The starting design is a 124-residue nanobody directed at a bacterial hydroxymyristoyl-ACP dehydratase. It has no settled place on that target: the two chains can be modelled together, but their arrangement is too uncertain to define an interface. Nothing here rests on a binding experiment, as every structure and outcome is computed.

The target sequence, which may be one domain of the protein, is: MIIPANHPALAGHFPGNPLVPGVVILDFVLQKARKKGLEVTGISRTKFIAPLRAETPFEVEITLLKQACEFRVLAAGGTLVHGTLDCPDHFS

The starting nanobody is: QVQLQESGGGLVQPGGSLRLSCAASGFTFSLIYMSWVRQAPGEGREWVSGILTISGFPDYADSVKGRFTIARDNVKNTLYLLMDSLKSDDTAVYYCAKGVWPEYGRGLDSFASWGQGTQVTVSS

Structure prediction before any mutation:
């Protein structure tokens, strides 16, 4: 995945090849979870370890647990972000 | 300089509704995690709801799910809390709070800046 430097959330605020704001990264994590068919009802914890620049390739890994999802955002230099999403059991 | 100003509190009867507003300035409002936190008389602060302002993705405490709705307006730089089906247990001062890098979450130490609060009183 790549967040382009002309991404609408970055336009006018971060000219050139800016650092990606943490909430933009989280929105990508949520989109990835939705594409996997997960119903995310909350973000309980997120830790930002290192910055991500626009145009830098990254991956999102999601690990399913009982009623939660762990996520990691990875680039060539290692993990940039990790955290937990609330993914409650859909049995009811 | 970060400024957060809550409004819209008041006295309502049980089952009533209120809309709280928080006018924000001094930061890029569309690129932050924002929350409502409340404090009942004689108690500690309790996280109520949070939102990713970019997407509008909401999060709620179990005690308010289905009754409260968090929203934002990125043009007006304003955070909202729509409160329906109010109970006496919802009586508190409600604070608008701005998240702090490098950690976002429901914990109170995830918030660096706070408004002055608006009183909500639910009584017959």
């Amino acid at each position: 995945m790549i967040i382009p430097a002309n991404h609408p959330a970055l336009a006018g605020h971060f000219p050139g090849n800016p650092l990606v704001p943490g909430v933009v990264i989280l929105d990508f994590v949520l989109q990835k979870a939705r594409k996997k068919g997960l119903e995310v009802t909350g973000i309980s914890r997120t830790k930002f370890i290192a910055p991500l620049r626009a145009e830098t390739p990254f991956e999102v890994e999601i690990t399913l647990l009982k009623q939660a999802c762990e996520f990691r955002v990875l680039a060539a230099g290692g993990t940039l972000v990790h955290g937990t999403l609330d993914c409650p059991d859909h049995f009811s | 300089q970060v400024q957060l100003q809550e409004s819209g509190g008041g006295l309502v009867q049980p089952g009533g509704s209120l809309r709280l507003s928080c006018a924000a300035s001094g930061f890029t409002f569309s690129l932050i995690y924002m929350s409502w936190v409340r404090q009942a008389p004689g108690e500690g602060r309790e996280w109520v709801s949070g939102i990713l302002t970019i997407s509008g993705f909401p999060d709620y405490a179990d005690s308010v799910k289905g009754r409260f709705t968090i929203a934002r307006d990125n043009v007006k730089n304003t955070l909202y809390l729509l409160m329906d089906s109010l109970k006496s247990d919802d009586t508190a001062v409600y604070y608008c709070a701005k998240g702090v890098w490098p950690e976002y979450g429901r914990g109170l130490d995830s918030f660096a800046s706070w408004g002055q609060g608006t009183q909500v009183t639910v009584s017959s």

Residues are numbered sequentially along each chain, without an antibody numbering scheme. Each step makes one mutation in the parent, meaning the best design so far, and compares the variant with it.

The first step is Y104R, in the binder's CDR3 loop. Carrying it, the nanobody is predicted to bind worse than the parent. An aromatic ring gives way to a flexible, positively charged side chain, but neither version can be placed reliably, so contacts cannot explain the difference. The starting design remains the parent.

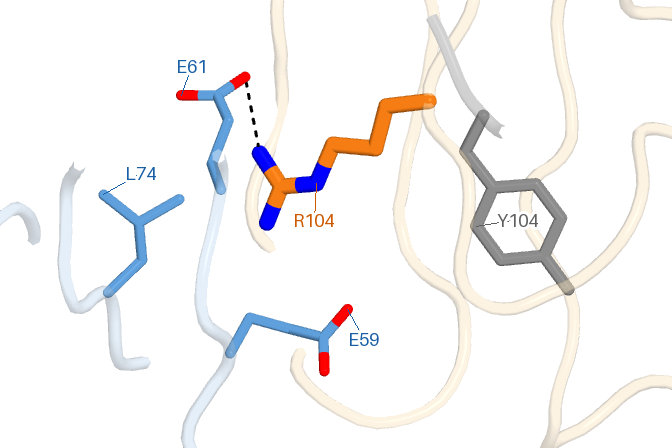
Y104R is shown near target E59, E61 and L74, with the old binder laid onto the new pose, the old side chain gray, the new one orange and target residues blue. Dashes in these pictures mark polar contacts in a single prediction; the text goes by what most predictions agree on, which may be fewer bonds.

Once I54Y is in CDR2, predicted affinity is far higher. The binder now takes up a defined position, with its Y54 against A9, V23, V24 and D27 on the target's helices. This patch is mostly nonpolar but includes an acid, and tyrosine may suit it better than isoleucine because it combines a broad ring with a polar hydroxyl. The I54Y variant becomes the parent.

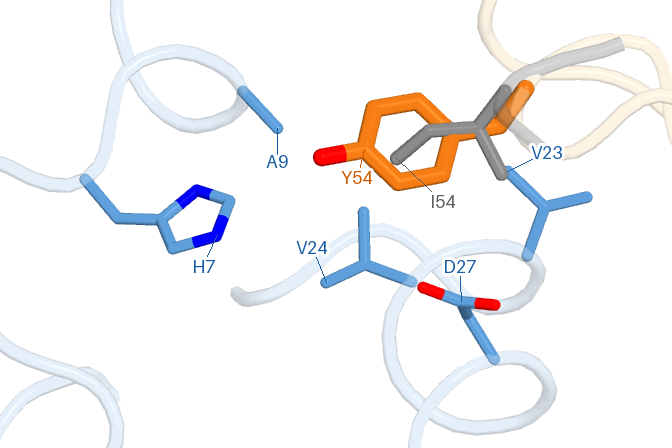
I54Y is shown with target H7, A9, V23, V24 and D27.

For binding to the target, L31H in CDR1 is computed to be strongly detrimental. The parent's leucine rests against target P21 and V23, whereas the histidine variant has no dependable placement. Those nonpolar side chains offer histidine's ring nitrogens no hydrogen-bonding partner, which probably makes leucine the better match. L31 stays.

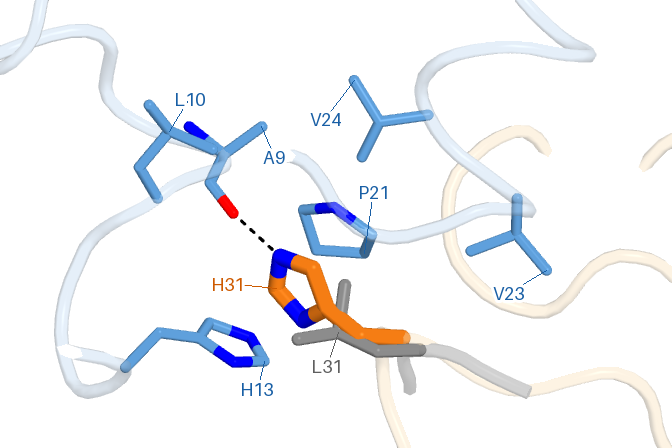
L31H is shown among target A9, L10, H13, P21, V23 and V24.

When E103Q is introduced into CDR3, the modelled complex is weaker. Glutamate forms a salt bridge with R45 on a target strand, while glutamine only brushes target T46 and F48. The two side chains are nearly the same shape, so the missing charge is the likely cause. A new contact between binder Y104 and target L26 does not compensate, and the parent is kept.

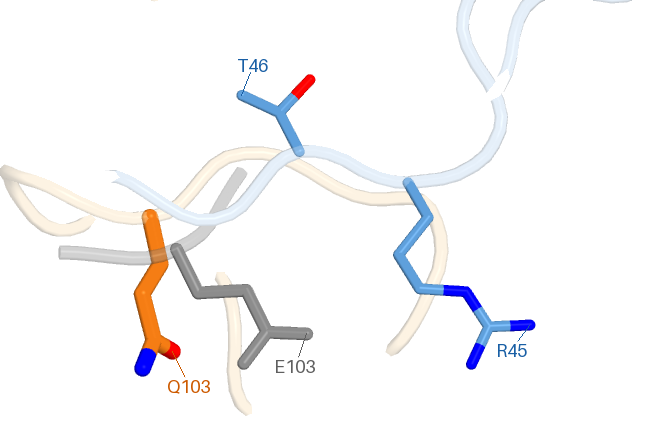
E103Q is shown beside target R45 and T46.

Carrying Y104Q, the binder is expected to bind far worse than the parent. The tyrosine lies against target V23 and F48, and its backbone hydrogen-bonds to the backbone of target T46. With glutamine, the whole arrangement becomes uncertain. Glutamine could in principle make the same backbone bond, which suggests that the ring is what holds this part of CDR3 in place. Y104 is retained.

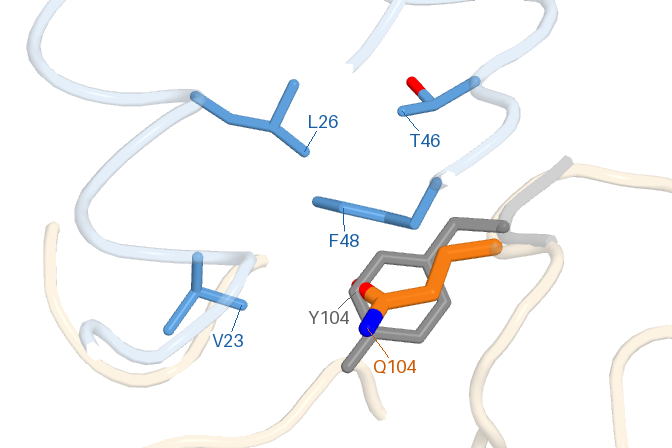
Y104Q is shown with target V23, L26, T46 and F48.

Once I32A is in CDR1, computed affinity is higher. Both isoleucine and alanine only graze target V23, so direct contact does not explain the gain. Elsewhere, binder Y104 comes to rest on target L26, and binder P102 loses its packing against target F48. The smaller side chain may let the neighbouring loops settle differently. This variant, carrying both I54Y and I32A, becomes the parent.

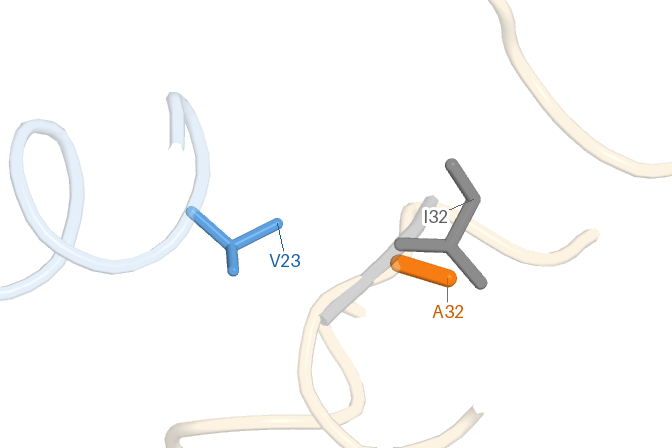
I32A is shown next to target V23.

For binding to the target, Y54T is predicted to be about neutral. Of the target residues that tyrosine covers (A9, V23, V24 and D27), threonine keeps packing only with V23, but it forms a hydrogen bond to D27. Binder S55 also gains hydrogen bonds to that aspartate, including through the backbone, while binder L31 loses contact with target V23. Polar bonds appear to make up for the lost surface. With no clear advantage to the change, the parent keeps Y54.

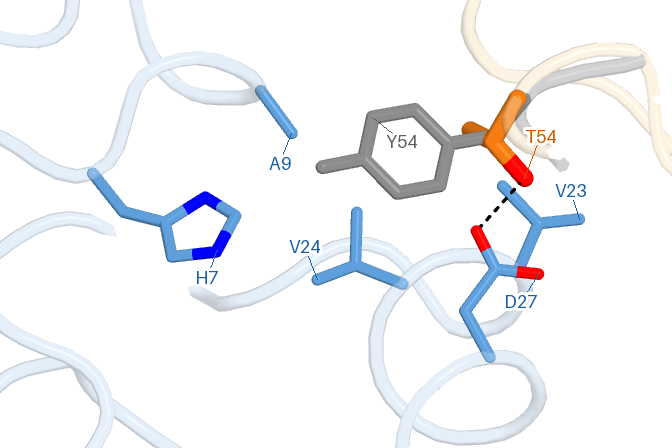
Y54T is shown with target H7, A9, V23, V24 and D27.

When Y104D is introduced, the predicted complex is far weaker. In this parent, tyrosine sits against target L26 and F48 and retains its backbone bond to target T46. The aspartate variant cannot be positioned with confidence. It removes the ring and would bring a carboxylate, which is costly to strip of water, to a hydrophobic surface, and both effects plausibly contribute. The mutation is dropped.

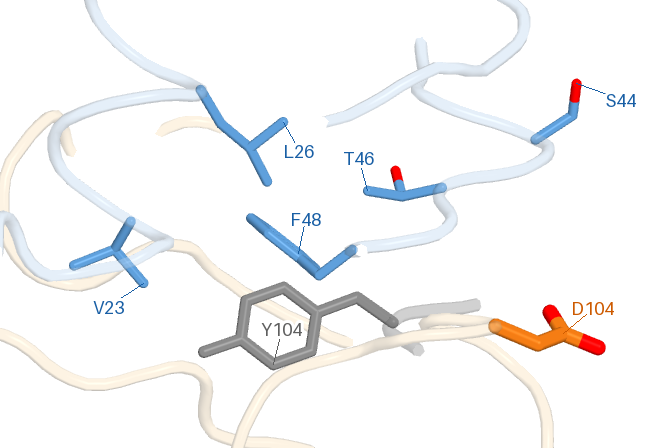
Y104D is shown among target V23, L26, S44, T46 and F48.

Carrying E103M, the binder is modelled as binding far worse than the parent. Glutamate both lies along target R45 and pairs with its charge, whereas methionine finds no consistent contact with the target. Methionine also lacks the polar end that glutamine preserves, which may explain the heavier penalty, although the two are tried in different parents. E103 stays.

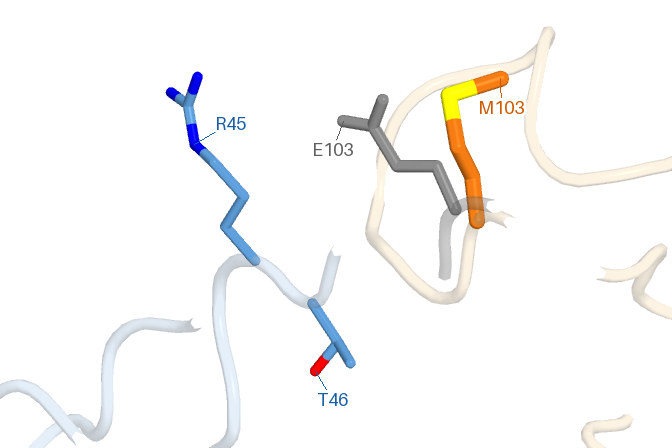
E103M is shown beside target R45 and T46.

Once F57S is in CDR2, expected affinity is far lower. The phenylalanine reaches from L30 on a target helix across V40 to the strand residues T41, G42 and I43. With serine, the binder no longer has a well-defined position. Glycine in a strand can leave room for a ring to lie close to the backbone, and a small polar side chain probably cannot cover such a surface. The parent is unchanged.

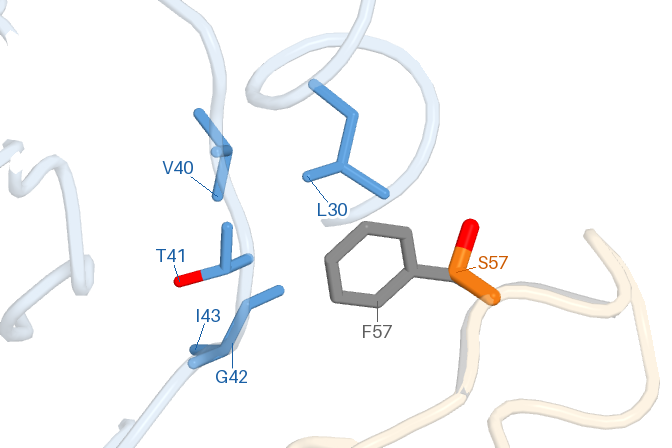
F57S is shown with target L30, V40, T41, G42 and I43, the variant laid onto the earlier design's pose.

For binding to the target, P102E in CDR3 is predicted to be strongly detrimental. The backbone hydrogen bond between this position and target F48 survives, but binder Y104 leaves F48 and meets target I43 instead. Proline restricts backbone rotation, so it may shape the loop in a way that presents the tyrosine to F48. The added negative charge could also play a part. P102 is kept.

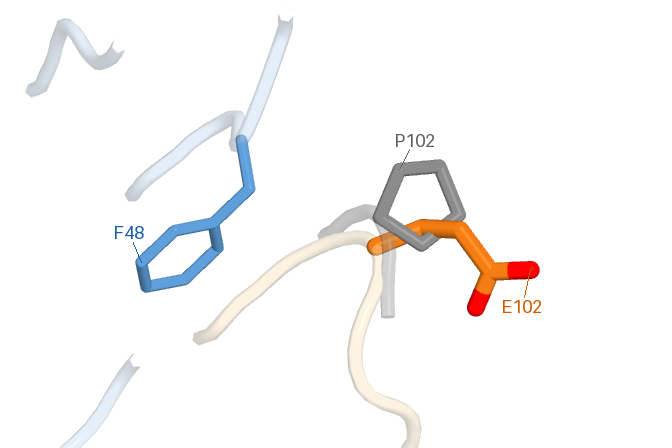
P102E is shown next to target F48.

When L31S is introduced, the computed complex is far weaker. Leucine touches target H13, P21 and V23, while serine reaches only P21. The change spreads to CDR2, where binder Y54 loses its hold on target V23, V24 and D27. Binder L52 and P102 gain contacts with target V23 and F48 respectively, and binder S55 hydrogen-bonds to target D27, but these do not offset the loss. Leucine seems to help seat the adjacent loop as well as its own, and it stays.

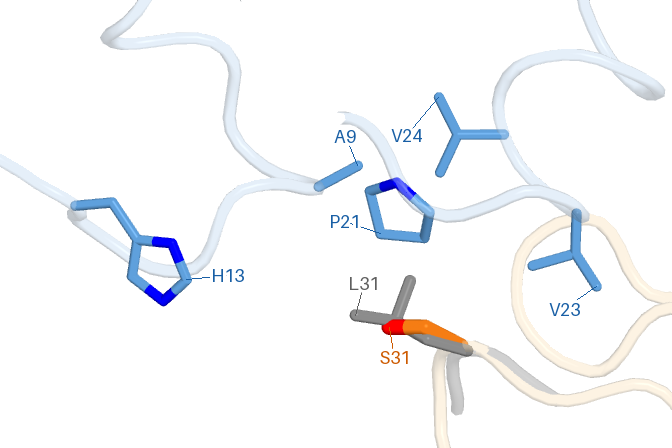
L31S is shown among target A9, H13, P21, V23 and V24.

Carrying R106Q in CDR3, the binder is predicted to bind far worse than the parent. Arginine lies against target S44 and forms a salt bridge with target D86, both on strands. The glutamine variant finds no reliable placement, presumably because a shorter, neutral side chain cannot replace that ion pair. The mutation is not carried forward.

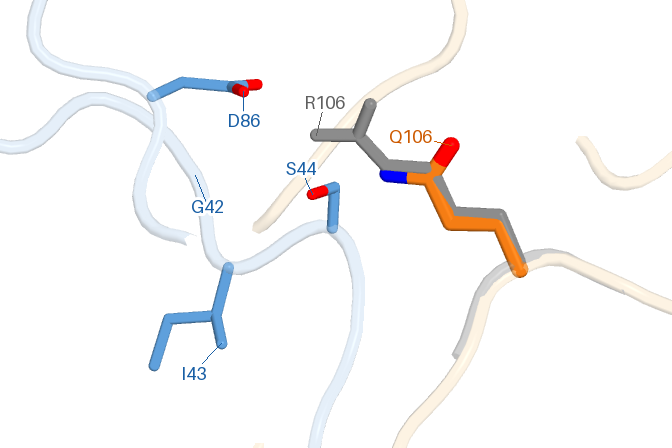
R106Q is shown with target G42, I43, S44 and D86, the variant laid onto the earlier design's pose.

Once R106Y is in the sequence, modelled affinity is far lower. The binder's position again becomes uncertain. Tyrosine has the bulk to cover target S44 and a hydroxyl that might bond to target D86, but it has no positive charge. Together with the glutamine result, this suggests that neither size nor polarity alone substitutes for arginine. R106 remains.

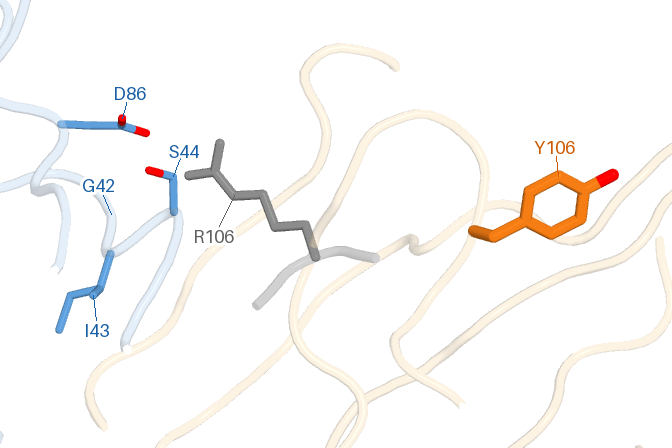
R106Y is shown with target G42, I43, S44 and D86, the variant laid onto the earlier design's pose.

For binding to the target, L52S in CDR2 is computed to be strongly detrimental. The parent's leucine meets L26 on a target helix, and with serine no trustworthy arrangement emerges. The contact looks modest, but binder Y104 leans on the same target leucine, so the mutation may open a gap in a hydrophobic cluster shared by CDR2 and CDR3. The parent is kept.

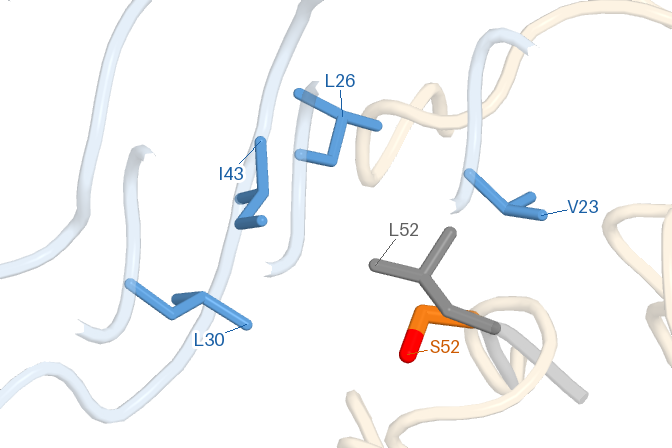
L52S is shown with target V23, L26, L30 and I43, the variant laid onto the earlier design's pose.

When Y54G is introduced, the complex is expected to be far weaker. Glycine has no side chain to set against target A9, V23, V24 and D27, and the binder loses its defined position. Size alone is unlikely to be the explanation, since threonine is tolerated and the larger isoleucine fares poorly. The site appears to favor some nonpolar surface together with a polar group, and glycine supplies neither while also making the loop more flexible. Y54 stays.

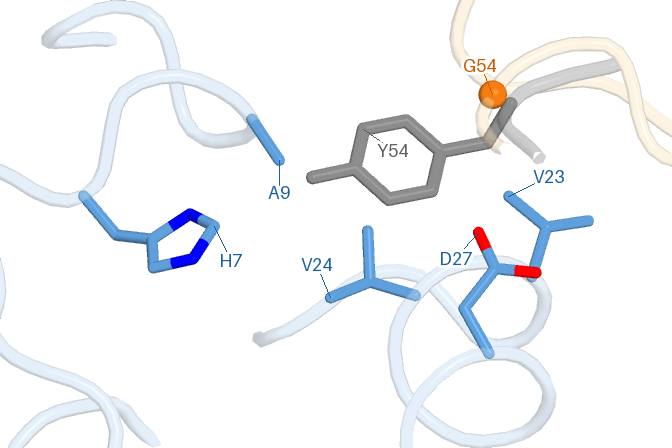
Y54G is shown with target H7, A9, V23, V24 and D27.

Carrying E103D, the binder is predicted to bind worse than the parent. Aspartate keeps the salt bridge with target R45 but no longer lies along that residue, and binder P102 regains its packing against target F48. Since the charge is conserved, glutamate's extra methylene probably matters for reach and contact. The parent keeps E103.

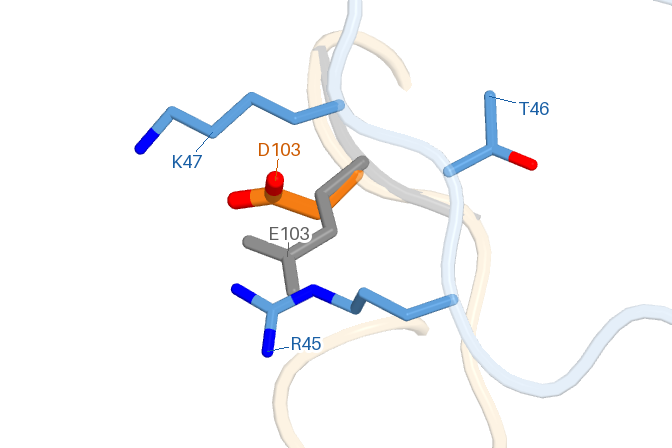
E103D is shown beside target R45, T46 and K47.

The best design in the series carries I32A and I54Y. It is predicted to bind far better than the starting design, and its modelled interface is of moderate confidence.

Its sequence is: QVQLQESGGGLVQPGGSLRLSCAASGFTFSLAYMSWVRQAPGEGREWVSGILTYSGFPDYADSVKGRFTIARDNVKNTLYLLMDSLKSDDTAVYYCAKGVWPEYGRGLDSFASWGQGTQVTVSS

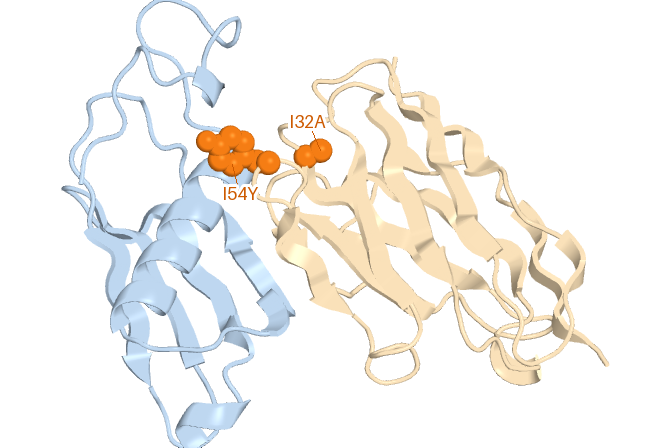
The whole final complex is shown with the target pale blue, the binder pale orange and the side chains that differ from the start, A32 and Y54, as orange spheres.

Against this target, the predictions favor a binder that covers the hydrophobic surface running from the helices to the neighbouring strands. On the binder, that means leucine at 31 for target H13, P21 and V23, leucine at 52 for target L26, and phenylalanine at 57 for target L30 and the stretch from V40 to I43. Binder position 54 accepts either tyrosine, which spreads over the patch around target V23 and D27, or threonine, which hydrogen-bonds to D27. At binder position 32, which hardly meets the target, alanine is preferred to isoleucine.

Along the strands, the predictions favor a CDR3 that pairs backbone to backbone, through P102 with target F48 and Y104 with target T46, while the Y104 ring covers target L26 and F48. They also favor matched charges with sufficient reach: glutamate at 103 for target R45 and arginine at 106 for target D86. Binder W101 rests on target F48, and binder D59 lies near the like charge of target D86, but neither is varied, so their importance is untested. The changes to avoid, on these predictions, are small or polar replacements at binder positions 31, 52, 57 and 104, glycine or isoleucine at 54, glutamate in place of P102, a shorter acid at 103, and the loss of either salt bridge.